The problem at this site is a mixed surface. The target is a bacterial transcriptional repressor, a protein that switches genes off by binding DNA, and the chain used here may be only one domain of it. The patch to be covered has greasy parts, with I64, L62, V73 and the ring of Y83, but charged side chains stand among them: R23 and R63 carry positive charge, E67 and E80 negative. A binder has to bury the greasy parts without stranding a charge or a polar group.

Target sequence: MDPTFENLKQELKKKNISLSFQRLKVLEYLTQNRCHPTVEQIFTELQKDIPTLSKTTVYNTLRILAEAGLVKVITIDERESRYDSLDT

The binder is a nanobody, a single antibody domain that makes contact mainly through three loops, CDR1, CDR2 and CDR3. Residues in both chains are numbered sequentially from the first one shown, not by an antibody scheme.

Starting binder: QVQLQESGGGLVQAGGSLRLSCAASGSISSFRSAGWYRQAPGKEREFVATIFRSGNTLYADSVKGRFTISRDNAKNTVYLQMNSLKPEDTAVYYCAVDDGKGYYSDDDADYWGQGTQVTVSS

Every structure and every outcome here is computed: a structure prediction model, not a laboratory assay, judges each change, and whether any of these designs really binds is unknown.

In the starting model, binder D98 in CDR3 forms a salt bridge with target R63, and binder Y104 lies against target I17, I64 and E67. In CDR2, binder F52 covers target R63 and E67, while binder L58 sits against target R63, V73 and Y83. Framework residues D61 and K64 reach the loop around target E80. This is the first baseline.

The first step is A109P, near the end of CDR3. The alanine makes no steady contact with the target. The replacement is predicted to improve binding, so P109 enters the baseline. The proline now rests against target R63, and nearby binder D107 gains a salt bridge with target R23. Proline is more rigid than alanine, so a likely reason is that it helps hold this end of the loop in a shape that suits the site.

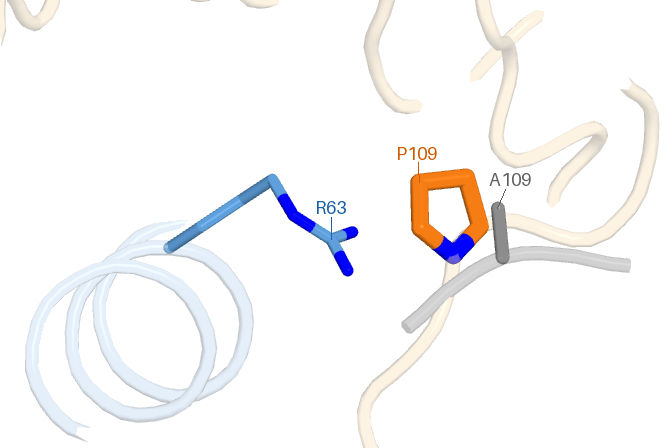
The A109P replacement, with the old side chain in gray, the new one in orange and target R63 in blue. The close-ups each come from a single predicted structure, whose polar contacts are dashed; the description keeps to bonds found in a majority of the models.

Next comes D106L, also in CDR3. In the baseline, D106 hydrogen-bonds to target R23 through its backbone, and its acidic side chain is in the neighborhood of that positive residue. The replacement is predicted to impair binding severely, and D106 stays. The model no longer settles on a believable arrangement of the two chains, so there are no new contacts to read. Leucine could in principle keep the backbone bond, which suggests that the lost negative charge matters near R23.

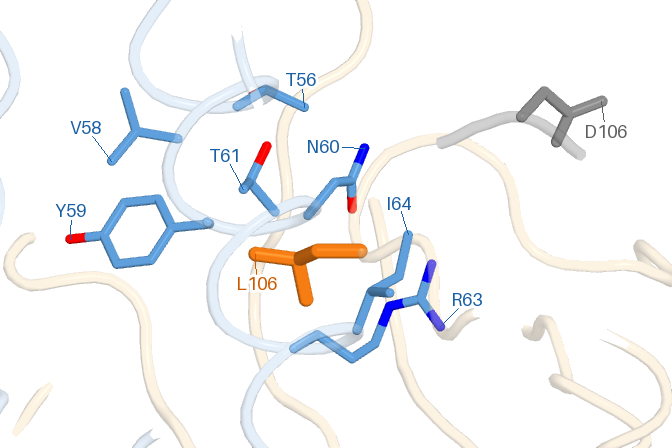
D106L laid onto the pose of the earlier design, with target residues T56 to I64 around it, including N60 and R63.

The third step is F52Y in CDR2, which adds a single hydroxyl to the ring. F52 lies against target R63, A66 and E67. Small as it is, this change is predicted to impair binding by a wide margin, and the baseline keeps F52. Y52 still covers R63 and E67 and even gains a hydrogen bond to the backbone of R63, but it loses A66. The contact list alone doesn't account for so large a drop; the hydroxyl may simply be costly to bury in this partly greasy spot.

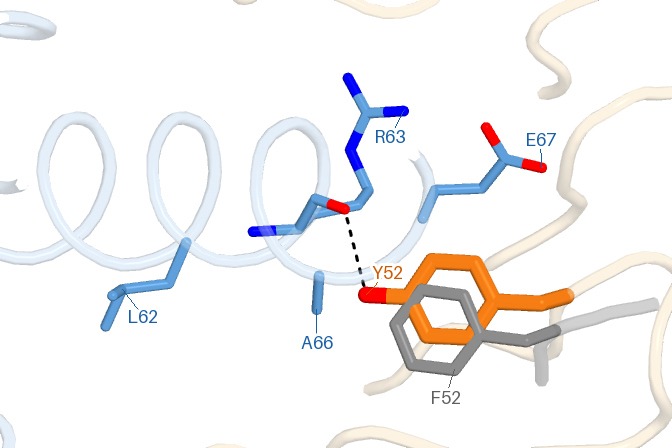
The F52Y replacement beside target L62, R63, A66 and E67.

L58Y follows, at the far end of CDR2. L58 fills a greasy place formed by target V73 and Y83, with R63 alongside. Here too binding is predicted to suffer badly, and L58 remains. No dependable pose comes out of the model, so the new contacts can't be listed. Tyrosine is bulkier than leucine and carries a polar tip, and the likely trouble is that this compact place has no room for it.

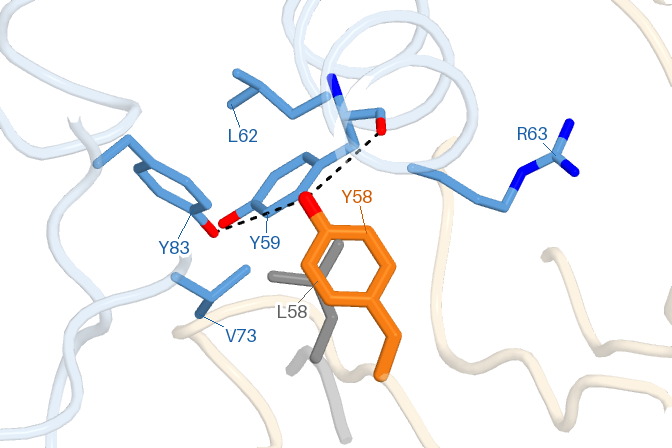
The L58Y replacement with target Y59, L62, R63, V73 and Y83.

The next step returns to position 106 with D106E, which keeps the acid and lengthens the side chain by one carbon. The old residue's contact is still the backbone hydrogen bond to target R23. Binding is predicted to improve, and E106 joins P109 in the baseline. The same backbone bond is present afterward, and binder D98 now also lies against target E67. A plausible reading is that the longer acid keeps its negative charge in a better place relative to R23, though no side-chain contact shows this directly.

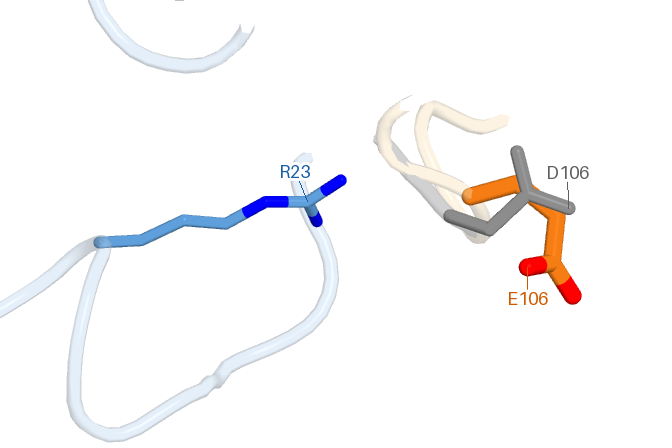
The D106E replacement facing target R23.

Two replacements then arrive together: S33W in CDR1 and D107T in CDR3. S33 hydrogen-bonds to target E67 and lies against it. D107 is busier, with a hydrogen bond to target Q22, a salt bridge with R23 and a backbone hydrogen bond to R63. The pair is predicted to impair binding severely, and neither change is kept. W33 moves onto target R63, T107 has no steady contact, and binder D98 loses its salt bridge with R63. Threonine has no charge to offer R23, and that loss probably contributes, but the pair can't show how the damage divides.

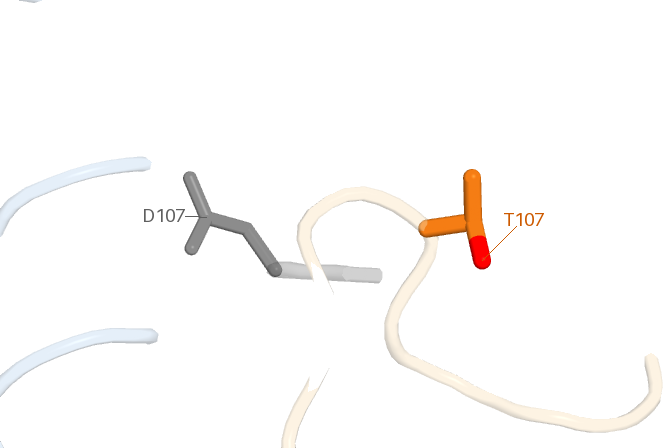
D107T in its new pose with the old binder laid over it; no target residue is close enough to be drawn.

S33Y takes up the CDR1 position alone. The baseline serine is small and polar, and it holds target E67 as before. This single replacement is also predicted to impair binding severely, so S33 stays. Y33 forms a hydrogen bond with target R63 and lies against it, yet binder D98 again loses its salt bridge with that same arginine. The likely reason is size: a large ring at 33 seems to occupy R63 at the expense of D98.

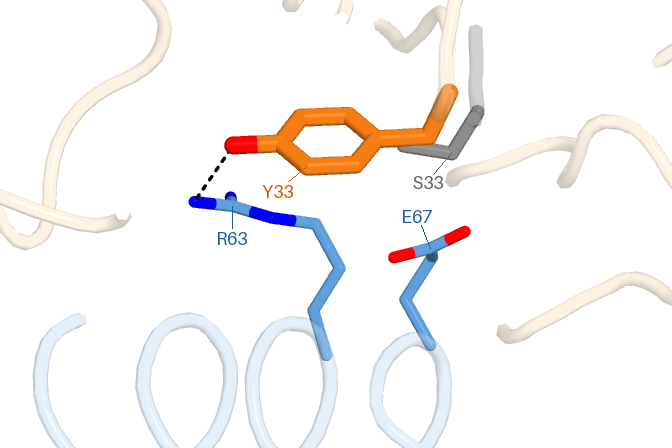
The S33Y replacement with target R63 and E67.

The following step is L58N, which puts a small polar side chain where L58 covers target R63, V73 and Y83. It is predicted to impair binding severely, and the baseline is unchanged. The model gives no trustworthy pose, which leaves the new contacts unknown. Asparagine is strongly polar, and the inference is that it can't replace the greasy cover that leucine gives V73 and Y83.

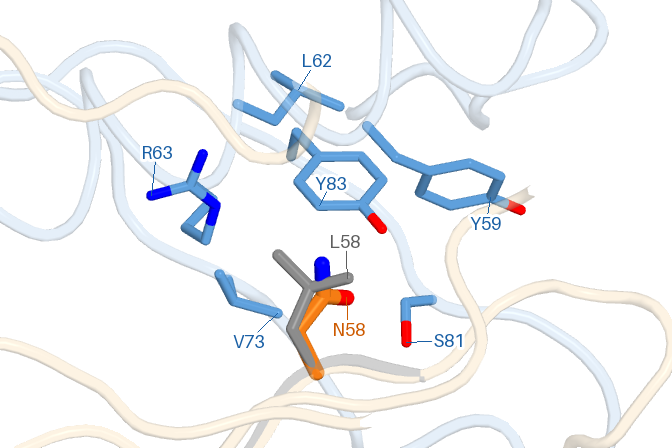
L58N laid onto the pose of the earlier design, near target Y59, L62, R63, V73, S81 and Y83.

T50F and Y59Q come next as a pair, both in CDR2. T50 lies against target R63, while binder Y59 only grazes target Y59, S81 and Y83 at the rim. Together they leave predicted binding about where it was, so the baseline keeps T50 and Y59. F50 still covers R63 and Q59 makes the same faint contacts, although binder D98 no longer lies against target E67. With the main contacts so little altered, a flat result is unsurprising, but two opposite effects could also be canceling.

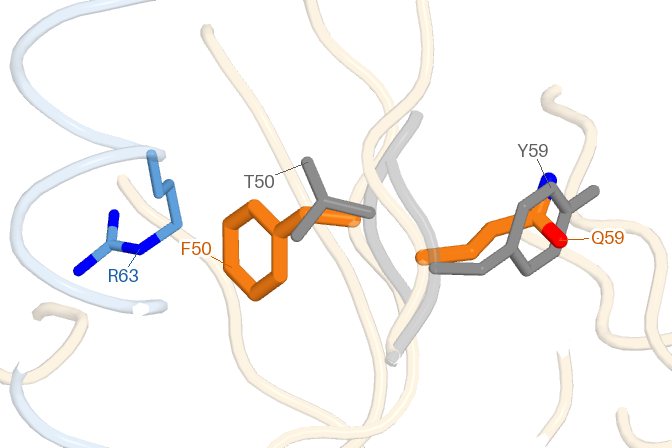
The T50F and Y59Q replacements, with target R63 drawn.

Another pair follows: S33R in CDR1 and Y104W in CDR3. S33 still holds target E67. Y104 is among the most connected residues in the binder: its backbone bonds to target N16, S18 and R23, and its side chain lies against I17, I64 and E67 and hydrogen-bonds to E67. The pair is predicted to impair binding severely and isn't carried forward. No reliable pose emerges, so neither change can be blamed by itself. Tryptophan is larger than tyrosine and lacks its hydroxyl, so the bond to E67 may be one of the losses.

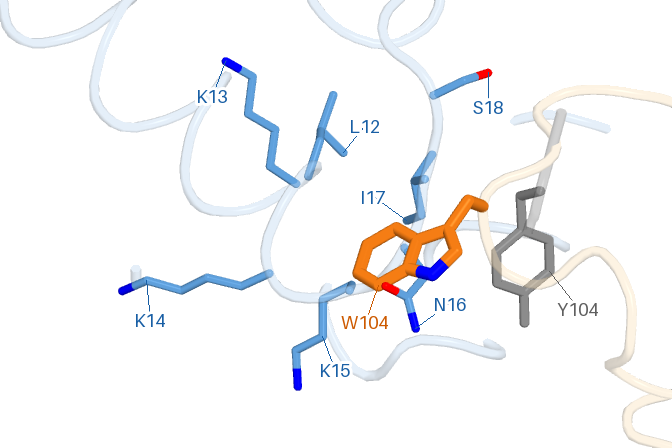
Y104W laid onto the pose of the earlier design, near target residues L12 to S18, including N16 and I17.

P109N then tests the proline gained earlier, which lies against target R63. The replacement is predicted to impair binding, less drastically than the failures just before it, and P109 stays. N109 only brushes R63, and binder F52 loses its contact with target A66. Binder D108 picks up a salt bridge with target R23, but this doesn't make up the difference. Asparagine is more flexible than proline, and a looser loop is the likely cost.

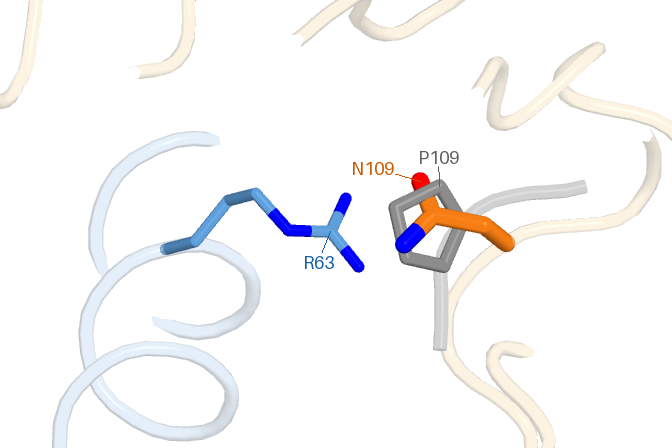
The P109N replacement beside target R63.

R32A, in CDR1, removes a long positive side chain that lies along target E67. Predicted binding gets worse, though not drastically, and R32 remains in the baseline. A32 still touches E67, and binder Y103 gains contact with target I17 and S18, while binder K64 loses hydrogen bonds to E80 and S81. The simplest inference concerns charge: arginine offers E67 an opposite charge, and alanine offers none.

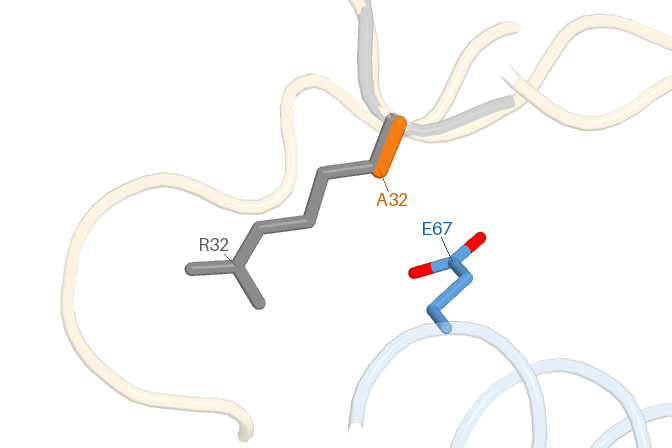
The R32A replacement beside target E67.

P109Q is another polar, flexible replacement for the proline that rests on target R63. It too is predicted to impair binding, to a moderate degree, and P109 is retained. Q109 makes only passing contact with R63, binder S33 loses its hydrogen bond to target E67, and F52 again loses A66. Glutamine is longer than asparagine but no more rigid, so the earlier inference about loop stiffness still holds.

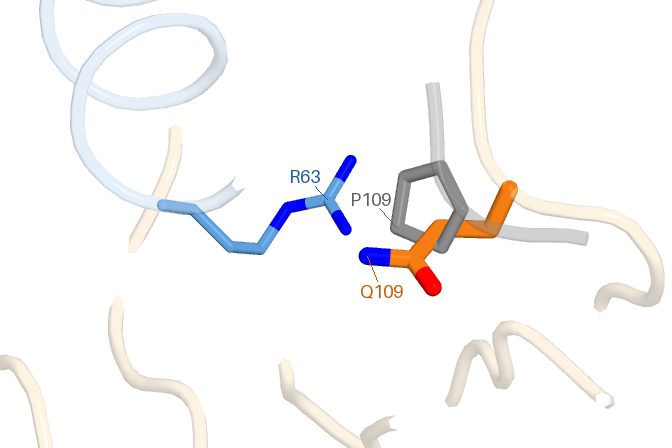
The P109Q replacement beside target R63.

The next pair is T50I and F52Y, neighbors in CDR2. T50 lies against target R63, and F52 covers R63, A66 and E67. Together they are predicted to impair binding severely, and both original residues stay. The model finds no convincing pose. F52Y alone had a similarly poor prediction in an earlier baseline, so the added hydroxyl is a reasonable suspect here, while the part played by I50 remains unknown.

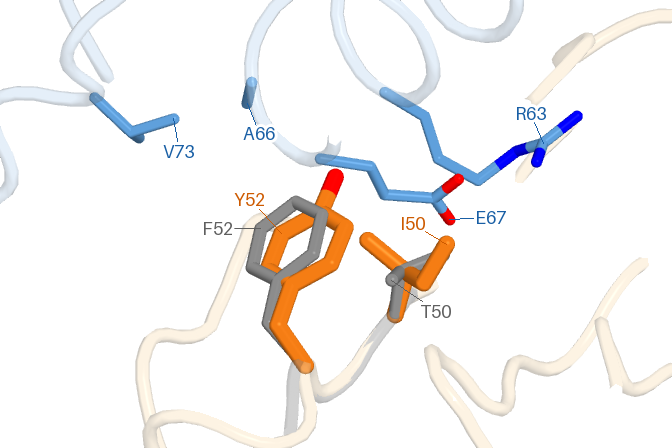
T50I and F52Y laid onto the pose of the earlier design, with target R63, A66, E67 and V73.

F52V and L58I also change CDR2 as a pair, both to greasy side chains branched close to the backbone. F52 covers target R63, A66 and E67; L58 covers R63, V73 and Y83. This time the prediction is better binding, and V52 and I58 both enter the baseline. V52 keeps only E67, but I58 now reaches target Y59 and L62 as well as V73 and Y83, and binder R53 gains a salt bridge with E67. The smaller V52 may leave R53 room to reach that acid. No step separates the two changes, so they share the credit.

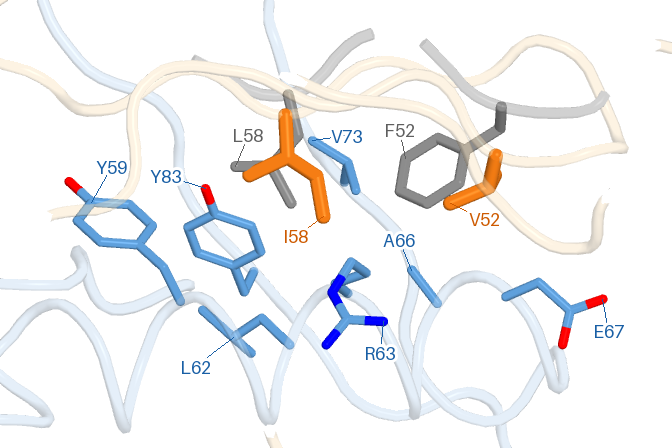
The F52V and L58I replacements among target Y59, L62, R63, A66, E67, V73 and Y83.

I58Y then puts tyrosine back at position 58, now beside V52. I58 sits against target Y59, L62, V73 and Y83. The replacement is predicted to impair binding, though not severely, and I58 stays. Y58 turns to a different set of partners, lying against target R63, A66 and E67 and hydrogen-bonding to E67, and it gives up the whole greasy set that isoleucine covered. Tyrosine's bulk and polar tip again look like a poor match for that place.

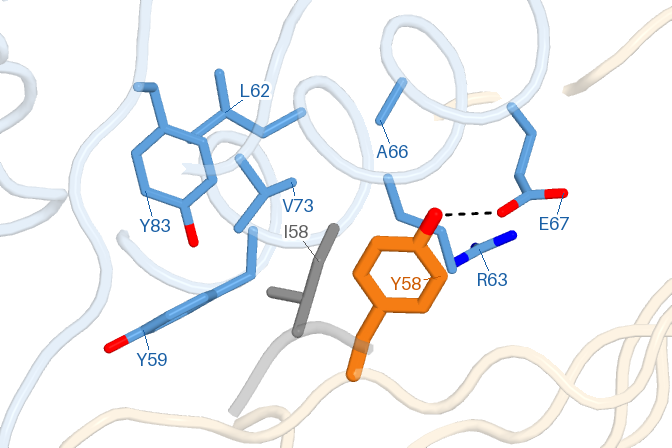
The I58Y replacement among target Y59, L62, R63, A66, E67, V73 and Y83.

E106W places a large neutral ring where E106 makes its backbone hydrogen bond to target R23. It is predicted to impair binding severely, and E106 is kept. No credible pose results, so the new contacts can't be described. As with leucine at this position, the acid is gone, and the missing negative charge near R23 is the likeliest common cause.

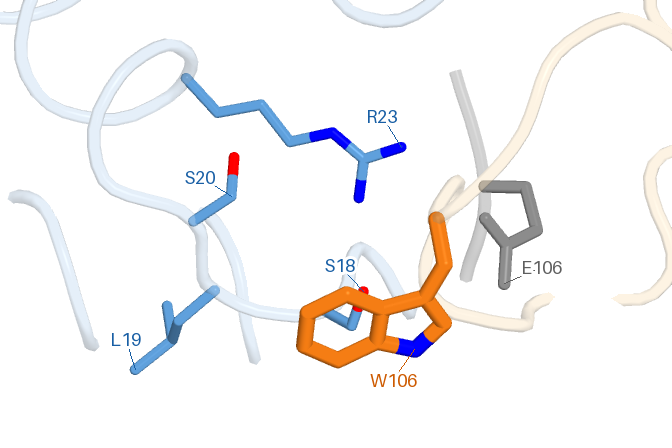
E106W laid onto the pose of the earlier design, near target S18, L19, S20 and R23.

The overall best is therefore the baseline reached with F52V and L58I, which also carries A109P and D106E. It is predicted to bind far better than the starting binder, and its modeled interface is confident.

Final binder: QVQLQESGGGLVQAGGSLRLSCAASGSISSFRSAGWYRQAPGKEREFVATIVRSGNTIYADSVKGRFTISRDNAKNTVYLQMNSLKPEDTAVYYCAVDDGKGYYSEDDPDYWGQGTQVTVSS

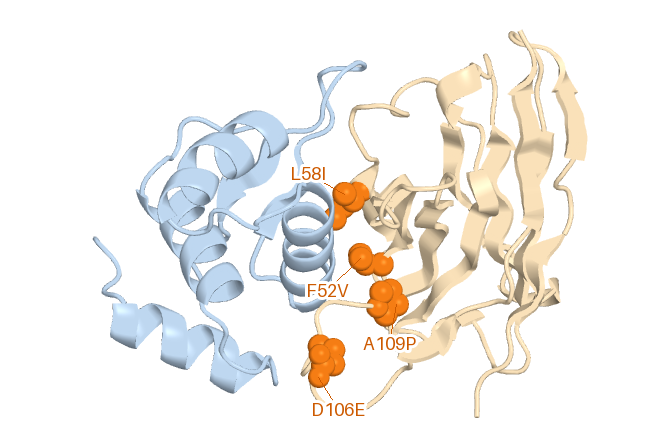
The whole final complex, with the target in pale blue, the binder in pale orange and the side chains that differ from the start shown as orange spheres.

What this target wants, as far as the predictions go, is a binder that matches its charges at a few points and fills its greasy places compactly. Near target R23, position 106 favors an acid, with glutamate ahead of aspartate, and both neutral replacements fare very badly. D107 also bridges to R23 in the final model and seems worth keeping, though its only replacement came together with a damaging kind of change at 33. At 109, proline is favored over alanine, asparagine and glutamine, most likely for its stiffness.

Against target V73 and Y83, position 58 favors a compact, greasy side chain: leucine serves, isoleucine does so within the improved pair, and tyrosine and asparagine do not. At 52, phenylalanine and valine are both workable, valine having been seen only alongside I58, while tyrosine is best avoided. Position 33 favors a small serine next to target E67; tyrosine alone is predicted to be very harmful, and tryptophan and arginine appear only in failed pairs. At 32, arginine's positive charge suits E67 better than alanine does.

Positions 50 and 59 look more forgiving, on the evidence of one neutral pair. Y104 is best left alone given its many contacts, although its replacement was never isolated. D98, which bridges to target R63, and the framework residues D61 and K64, near target E80, were never replaced, so their importance is inferred from contacts only. The main things to avoid are large side chains at 33, polar groups in the greasy place at 58, and the loss of negative charge opposite R23.